# Designing a minibinder against an alginate lyase

A bulky tryptophan marks a site of helices and loops on this target, an alginate lyase from Enterobacterales. The structures here are computed, so read every effect on binding as a prediction rather than a measurement.

Target sequence: MAMKLYTLDESCLENARAGLKQPFSPLQQALGKLVKEADLLRREPPESVVHKKLRPASGDAHDYYSLGTYWWPNPRRPNGLPYIRRDGHINPQCENNDTDTTRIIRMCERCLTLGLAWYFTGQRQYAHAAAQQIRCWFLDADTRMNPHLNYGQAIPGIVSGRGTGLIDTRLLWMVVDTIGTD

Starting binder, 71 residues: FLDKEEAIEVMISISKIVLSQKDVIKKYLKEMKKLLKKQEKLLERVDDATDEEVKKLLKEQKDLLKKIAKQ

Predicted starting complex, target first:
């Protein structure tokens, strides 16, 4: 079985780095997989909220936009509004490029993968790529997310955003850990 | 990589993202209110942070985000 990484804990990271000093360890195989993935990711253009196809009620591409998971266009209305609830049936717009739900997950996971590759290899291309992901989402004026969830977990035709949008922050700790690998 | 000012700006952005939902969450969740209050205190400390304080604040923000993710 492949070794599971303990990348969320500073002591686990330090123990793994020490273990990598041993030649031919199982940790070396795990590092090889990490580096292979990090090399693929650093060739991908960074993403941000401006790259989604739909706009929230604000009309602003810089606003984070996500939809209530079980809410679908109303097939009985020409414009599909208001959306109707279909419990247990995920609307594909919640998982595709129309909205930001999957995009924020990808951003977080890419950041951490690149940050860990930097931490374990010391190779600057991974640090540079991780920084590009973070600058694109949080800092660069052309692409950055406006820092609010006012349009998260929207139900079109009913409400432009809901407090349950806080759930969409569940992976942001990965960005914090990526910054911490410096 | 990111310099100190960039790291602080990202931490501020993450705090603002979380805090944008605070009024709704506070109404229903005593524990979430406690976590949101800690985020507000973190935001206040980041503006004046030294380099060593940035490392400490990154750890505190990570811990808070993990607690929020468990809710």
């Amino acid at each position: 079985m492949a070794m599971k990484l303990y990348t969320l804990d500073e002591s686990c990271l330090e123990n793994a780095r020490a273990g990598l000093k041993q030649p031919f360890s199982p940790l070396q195989q795990a590092l090889g997989k990490l580096v292979k993935e990090a090399d693929l990711l650093r060739r991908e253009p960074p993403e941000s909220v401006v790259h989604k196809k739909l706009r929230p009620a604000s009309g602003d591409a810089h606003d984070y936009y996500s939809l209530g998971t079980y809410w679908w266009p109303n097939p009985r209305r020409p414009n599909g509004l208001p959306y109707i609830r279909r419990d247990g049936h995920i609307n594909p717009q919640c998982e595709n490029n129309d909205t930001d739900t999957t995009r924020i997950i990808r951003m977080c996971e890419r950041c951490l993968t690149l940050g860990l590759a930097w931490y374990f290899t010391g190779q600057r291309q991974y640090a540079h790529a991780a920084a590009q992901q973070i600058r694109c989402w949080f800092l660069d004026a052309d692409t950055r997310m406006n820092p609010h969830l006012n349009y998260g977990q929207a139900i079109p035709g009913i409400v432009s955003g809901r407090g349950t949008g806080l759930i969409d922050t569940r992976l942001l700790w990965m960005v914090v850990d990526t910054i911490g690998t410096d | 990589f990111l310099d100190k000012e960039e790291a602080i700006e990202v931490m501020i952005s993450i705090s603002k993202i979380v805090l944008s939902q605070k009024d709704v969450i506070k109404k229903y969740l005593k524990e979430m209110k406690k976590l949101l209050k800690k985020q507000e205190k973190l935001l206040e400390r980041v503006d004046d942070a030294t380099d060593e304080e940035v490392k400490k604040l990154l750890k505190e923000q990570k811990d808070l985000l993990k607690k929020i993710a468990k809710q």

The landmark is target Trp173, which meets the binder's third helix. The binder's first helix lies along target Phe138 and Pro147. Each variant changes the binder and is compared with the parent, the best design so far.

## The N terminus and first helix

What happens with Phe1→Tyr, Ile17→Val and Gln21→Leu?

Result: The variant is a poorer predicted binder, with no reliable pose. In the parent, Phe1 touches target Ala127 and Asp182, Ile17 rests on target Met145, Pro147 and Leu149, and Gln21 hydrogen-bonds to the backbone of that leucine. Valine has less reach and a leucine side chain cannot hydrogen-bond, but the effects cannot be separated.

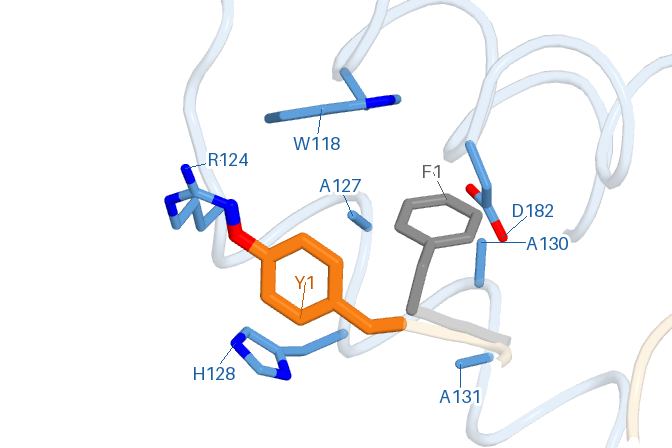
Phe1→Tyr near target Ala127 and Asp182, with the old side chain gray, the new one orange and target residues blue. Each close-up shows one of several predicted models, with close polar atoms joined by dashes; the text goes by what most predictions agree on, which may be fewer bonds.

How do Ile17→Met, Gln21→Ile and Lys66→Trp fare?

Result: They are expected to reduce affinity, and the placement is again uncertain. Lys66 lies against target Trp173 in the parent, and nothing shows that a second tryptophan would stack there. Both variants so far remove Gln21's polar group, a possible shared cause.

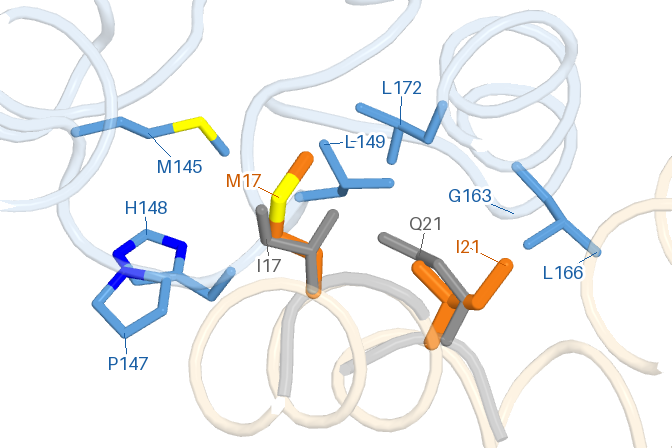
Ile17→Met and Gln21→Ile near target Met145, Pro147, Leu149 and Leu166.

What does Lys16→Glu do alone?

Result: Binding is less likely, by the model, which finds no dependable pose. Lys16 rests on target Pro147, an uncharged partner, so the contacts leave the cost of reversing its charge unexplained.

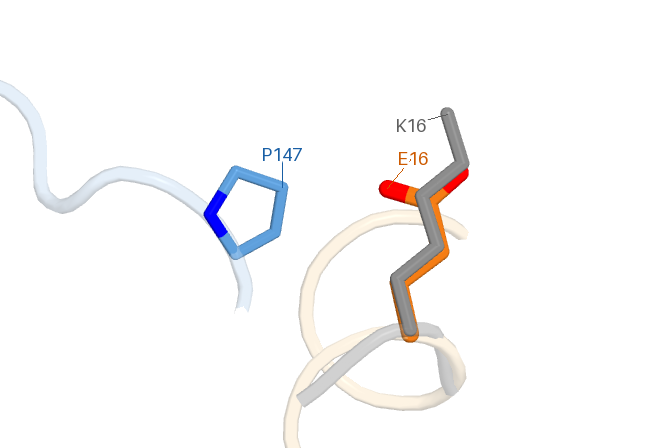
Lys16→Glu beside target Pro147.

What about Val18→Arg?

Result: The change is predicted to be damaging, and the complex is poorly defined. Val18 only grazes target Leu166. A long, positive side chain may be ill suited to that leucine and to nearby target Arg170.

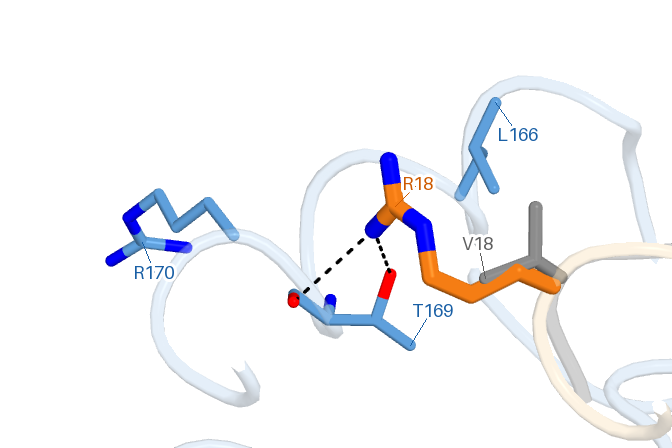
Val18→Arg with target Leu166, Thr169 and Arg170.

How does the helix respond to Glu9→Val, Val10→Glu and Ile14→Val?

Result: This is a far poorer predicted binder, lacking a trustworthy pose. In the parent, Glu9 touches target Leu139, Val10 nestles among target Ile134, Phe138, Leu139 and Ile179, and Ile14 meets target Phe138 and Val175. Burying a charge at position 10 is probably costly, and shortening Ile14 may add to the loss.

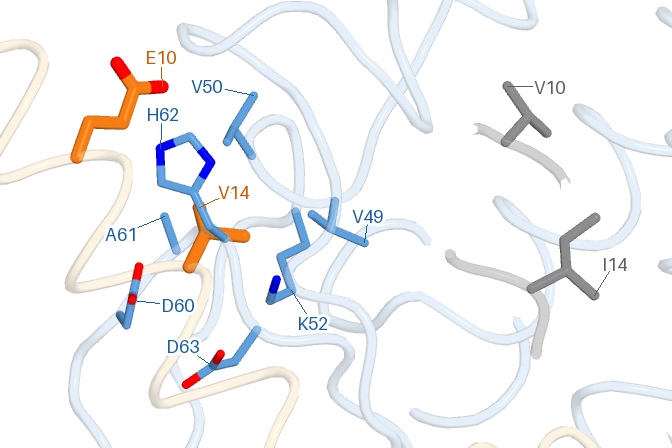
Val10→Glu and Ile14→Val, with the variant overlaid on the parent's pose and target Val49, Val50 and His62 drawn.

What follows from Phe1→Met, Val24→Ile and Leu29→Ser?

Result: The trio is expected to enhance affinity greatly and becomes the parent. Met1 keeps phenylalanine's contact with target Asp182, though not those with target Ala127 and Arg135 in this structure. Ile24 touches target Gly163 as valine did, and position 29 has no steady partner before or after. These contacts do not account for the gain.

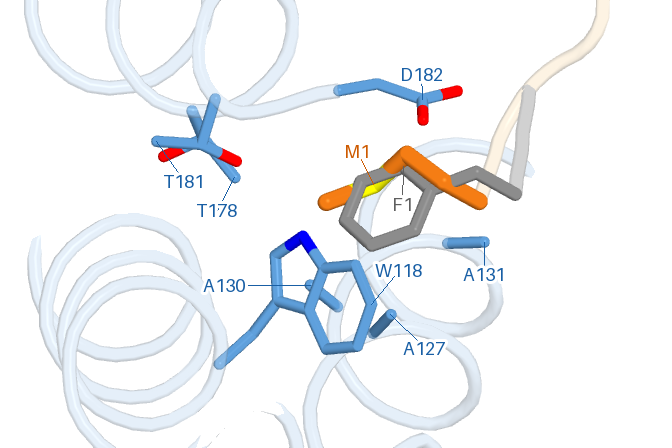
Phe1→Met near target Ala127, Thr181 and Asp182.

## The charged contacts

What comes of Glu6→Asp, Met32→Lys and Lys62→Glu?

Result: Predicted affinity falls. Asp6 preserves the salt bridge to target Arg135, and Lys32 touches target Leu166 as methionine did. Position 62, however, trades a salt bridge with target Asp177 for a close approach of two negative charges, the likeliest source of the loss.

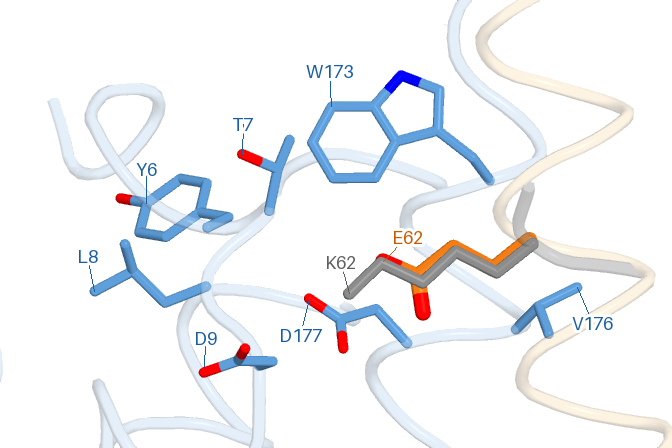
Lys62→Glu near target Trp173, Val176 and Asp177.

And with Ser20→Gly, Ile25→Ala and Lys62→Gln?

Result: The variant is less likely to bind, by the model. Gln62 hydrogen-bonds to target Asp177 but cannot pair charges with it. Gly20 lacks serine's hydrogen bond to the backbone of target Leu149, and Ala25 loses isoleucine's contact with target Gly163. Any of these could contribute.

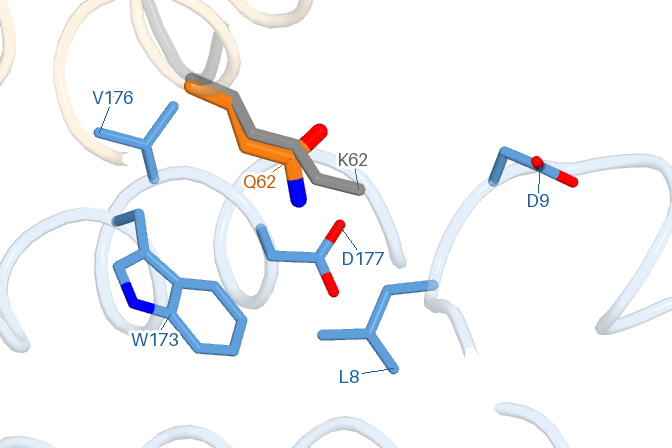
Lys62→Gln near target Trp173, Val176 and Asp177.

## Around target Leu166

What is the effect of Tyr28→Phe?

Result: It is predicted to be advantageous and is carried forward. Tyr28, in the second helix, merely brushes target Leu166, and Phe28 has no lasting target contact. Removing the hydroxyl might improve the binder's own packing, but the interface offers no explanation.

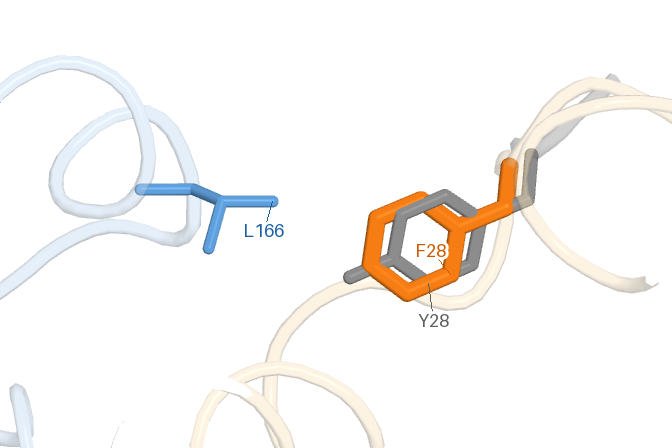
Tyr28→Phe beside target Leu166.

How do Lys16→Glu, Val18→Ile and Ile25→Asp work together?

Result: They give a better predicted binder, which becomes the parent. Glu16 stays on target Pro147 and Asp25 gives up contact with target Gly163, while the larger Ile18 reaches target Thr169. Binder Gln21 and Lys22 gain hydrogen bonds to the backbones of target Leu166 and Gly163, respectively, suggesting a closer fit of the loops. Lys16→Glu was unfavorable alone in an earlier parent, so it may be a passenger here or depend on its surroundings.

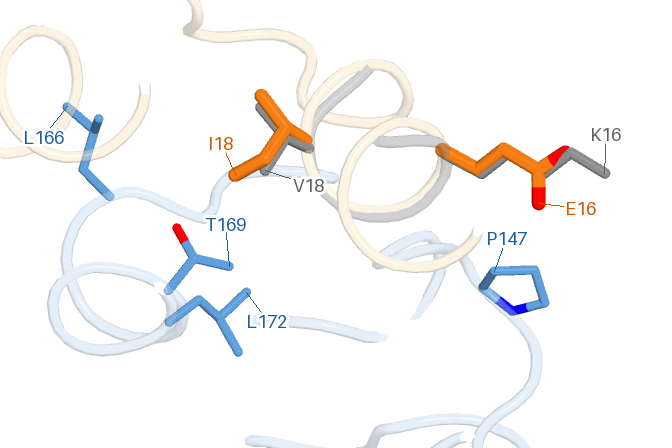
Lys16→Glu and Val18→Ile with target Pro147, Leu166, Thr169 and Leu172.

## The target-facing side of the first helix

What do Leu2→Thr, Ile14→Met and Ser20→Leu bring?

Result: They are expected to reduce affinity sharply. Thr2 abandons leucine's contacts with target Ala131, Ile134, Arg135 and Ile179. Leu20 still touches target His148 but loses the hydrogen bond to target Leu149. Met14 retains isoleucine's partners and adds target Val176, so added contact does not guarantee a better design.

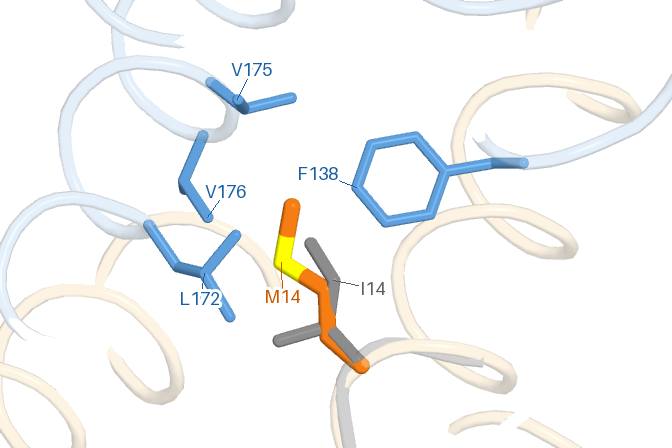
Ile14→Met among target Phe138, Leu172, Val175 and Val176.

What does Ile18→Thr do?

Result: The variant is a poorer predicted binder. Thr18 keeps the contact with target Thr169 and also touches target Leu166, but binder Lys22 and Asp23 lose their hold on target Gly163 and Thr164. Isoleucine's nonpolar bulk may help seat the adjoining binder loop.

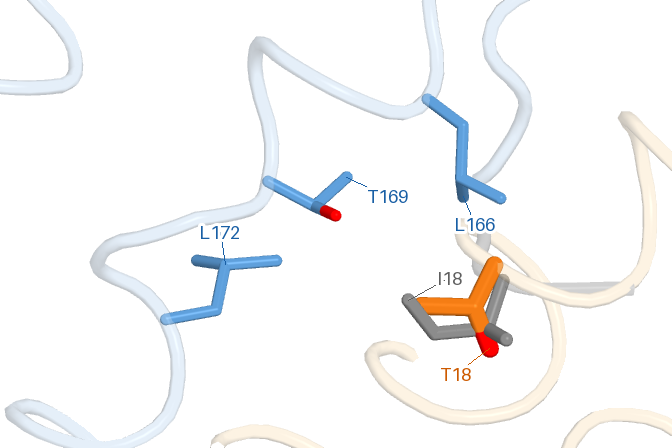
Ile18→Thr with target Leu166, Thr169 and Leu172.

Where do Leu2→Lys, Val10→Ile and Glu16→Phe lead?

Result: The set is predicted to be damaging. Ile10 keeps valine's partners, and Phe16 remains on target Pro147. Lys2, like Thr2, leaves the largely nonpolar patch around target Ile134 and Ile179, and binder Met1 again loses target Ala127 and Arg135. This suggests that Leu2 anchors the N terminus.

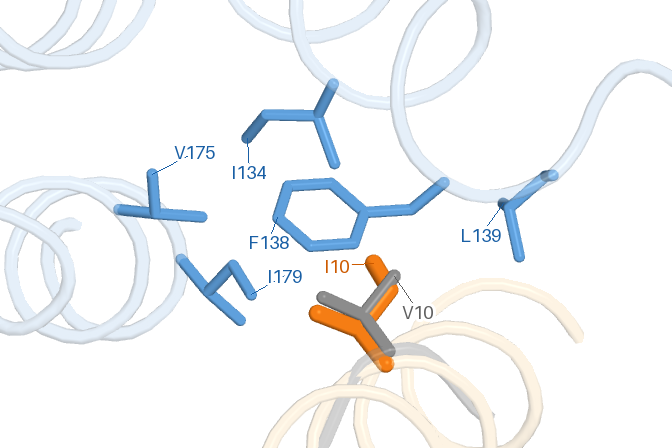
Val10→Ile among target Ile134, Phe138, Leu139 and Ile179.

How does Ile14→Gln compare?

Result: Binding is much less likely, by the model, and no convincing pose emerges. Ile14 sits against target Phe138 and Val175, whose side chains offer an amide no hydrogen-bonding partner. Because this change comes alone, it directly shows the position's sensitivity.

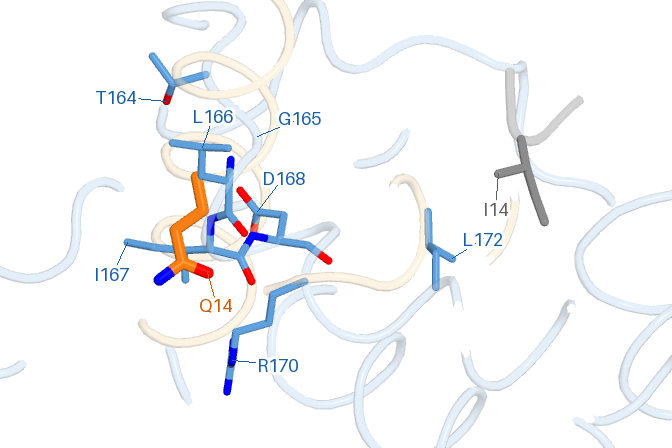
Ile14→Gln, with the variant overlaid on the parent's pose and target Leu166, Ile167 and Leu172 drawn.

## The third helix

What happens with Leu65→Gln?

Result: It is predicted to be tolerated, with about the same affinity, and the parent stays. Leucine lies against target Leu172 and Trp173, which glutamine only skims. New contacts from binder Ile14 to target Leu172 and from binder Gln21 to target Thr169 may compensate.

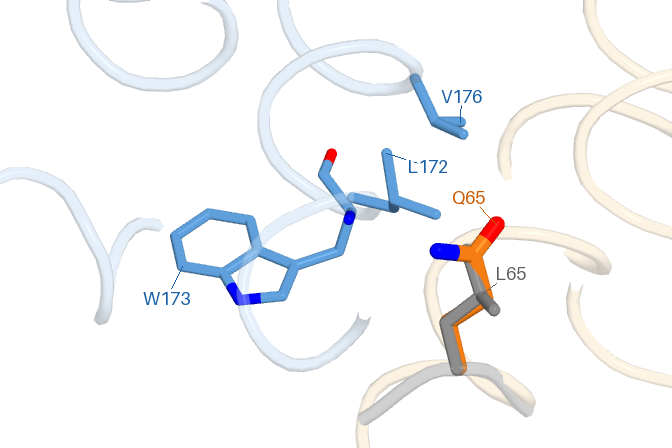
Leu65→Gln near target Leu172, Trp173 and Val176.

What of Glu16→Lys, Asp25→Phe and Lys55→Arg?

Result: Together they are expected to reduce affinity. Lys55 hardly reaches target Gly180, whereas Arg55 hydrogen-bonds to the backbone of target Asp182. Position 16 stays on target Pro147, and position 25 still has no steady partner. Binder Gln21 and Lys22 lose their hydrogen bonds to target Leu166 and Gly163, which may outweigh the new bond.

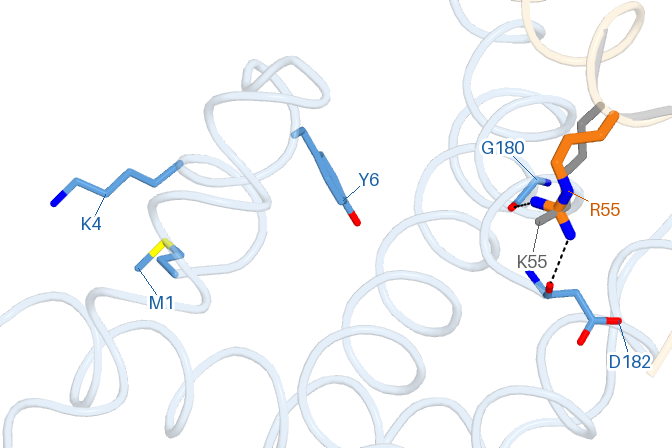
Lys55→Arg near target Gly180 and Asp182.

How does Leu65→Ile fare?

Result: Predicted affinity is essentially unchanged, and the parent is kept. Isoleucine meets target Leu172 and Trp173 just as leucine does. Since glutamine is also tolerated, the exact packing here seems to matter little.

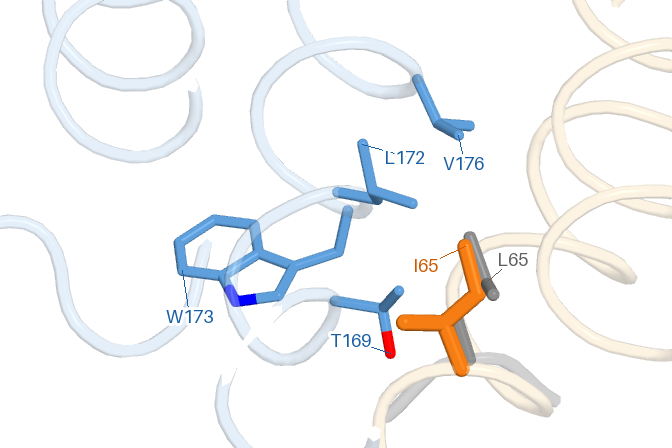
Leu65→Ile near target Leu172, Trp173 and Val176.

## The whole interface

The best design carries Phe1→Met, Lys16→Glu, Val18→Ile, Val24→Ile, Ile25→Asp, Tyr28→Phe and Leu29→Ser. It is a far better predicted binder than the start, with a confidently modeled interface.

Final sequence: MLDKEEAIEVMISISEIILSQKDIDKKFSKEMKKLLKKQEKLLERVDDATDEEVKKLLKEQKDLLKKIAKQ

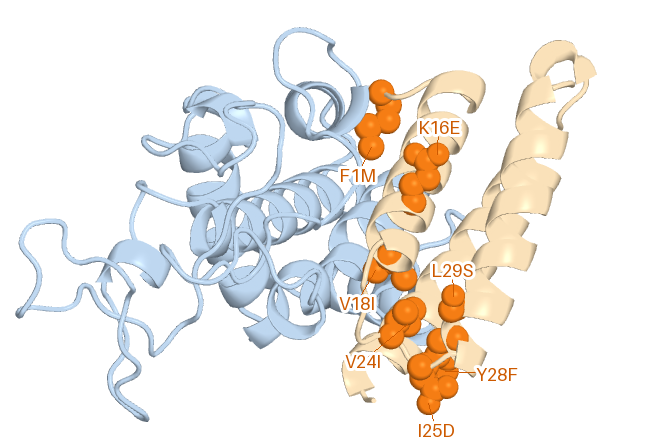
The final complex, with the target pale blue, the binder pale orange and side chains that differ from the start as orange spheres.

The predictions favor nonpolar binder side chains against target Ile134, Phe138, Val175 and Ile179: leucine at position 2, valine at 10 and isoleucine at 14. Isoleucine is also preferred at 18, beside target Thr169. Single changes support the choices at 14 and 18, as well as phenylalanine at 28, while the others rest on combined changes.

Around this core, the favored designs keep Ile17 on target Pro147, Ser20 and Gln21 hydrogen-bonded to the target backbone, an acid at 6 facing target Arg135, and Lys62 facing target Asp177. Position 65 accepts leucine, isoleucine or glutamine despite adjoining the landmark tryptophan. The predictions argue against polar or charged side chains at 2, 10, 14 and 18, an acid at 62, and changes that loosen the binder's loop from target Gly163 and Leu166.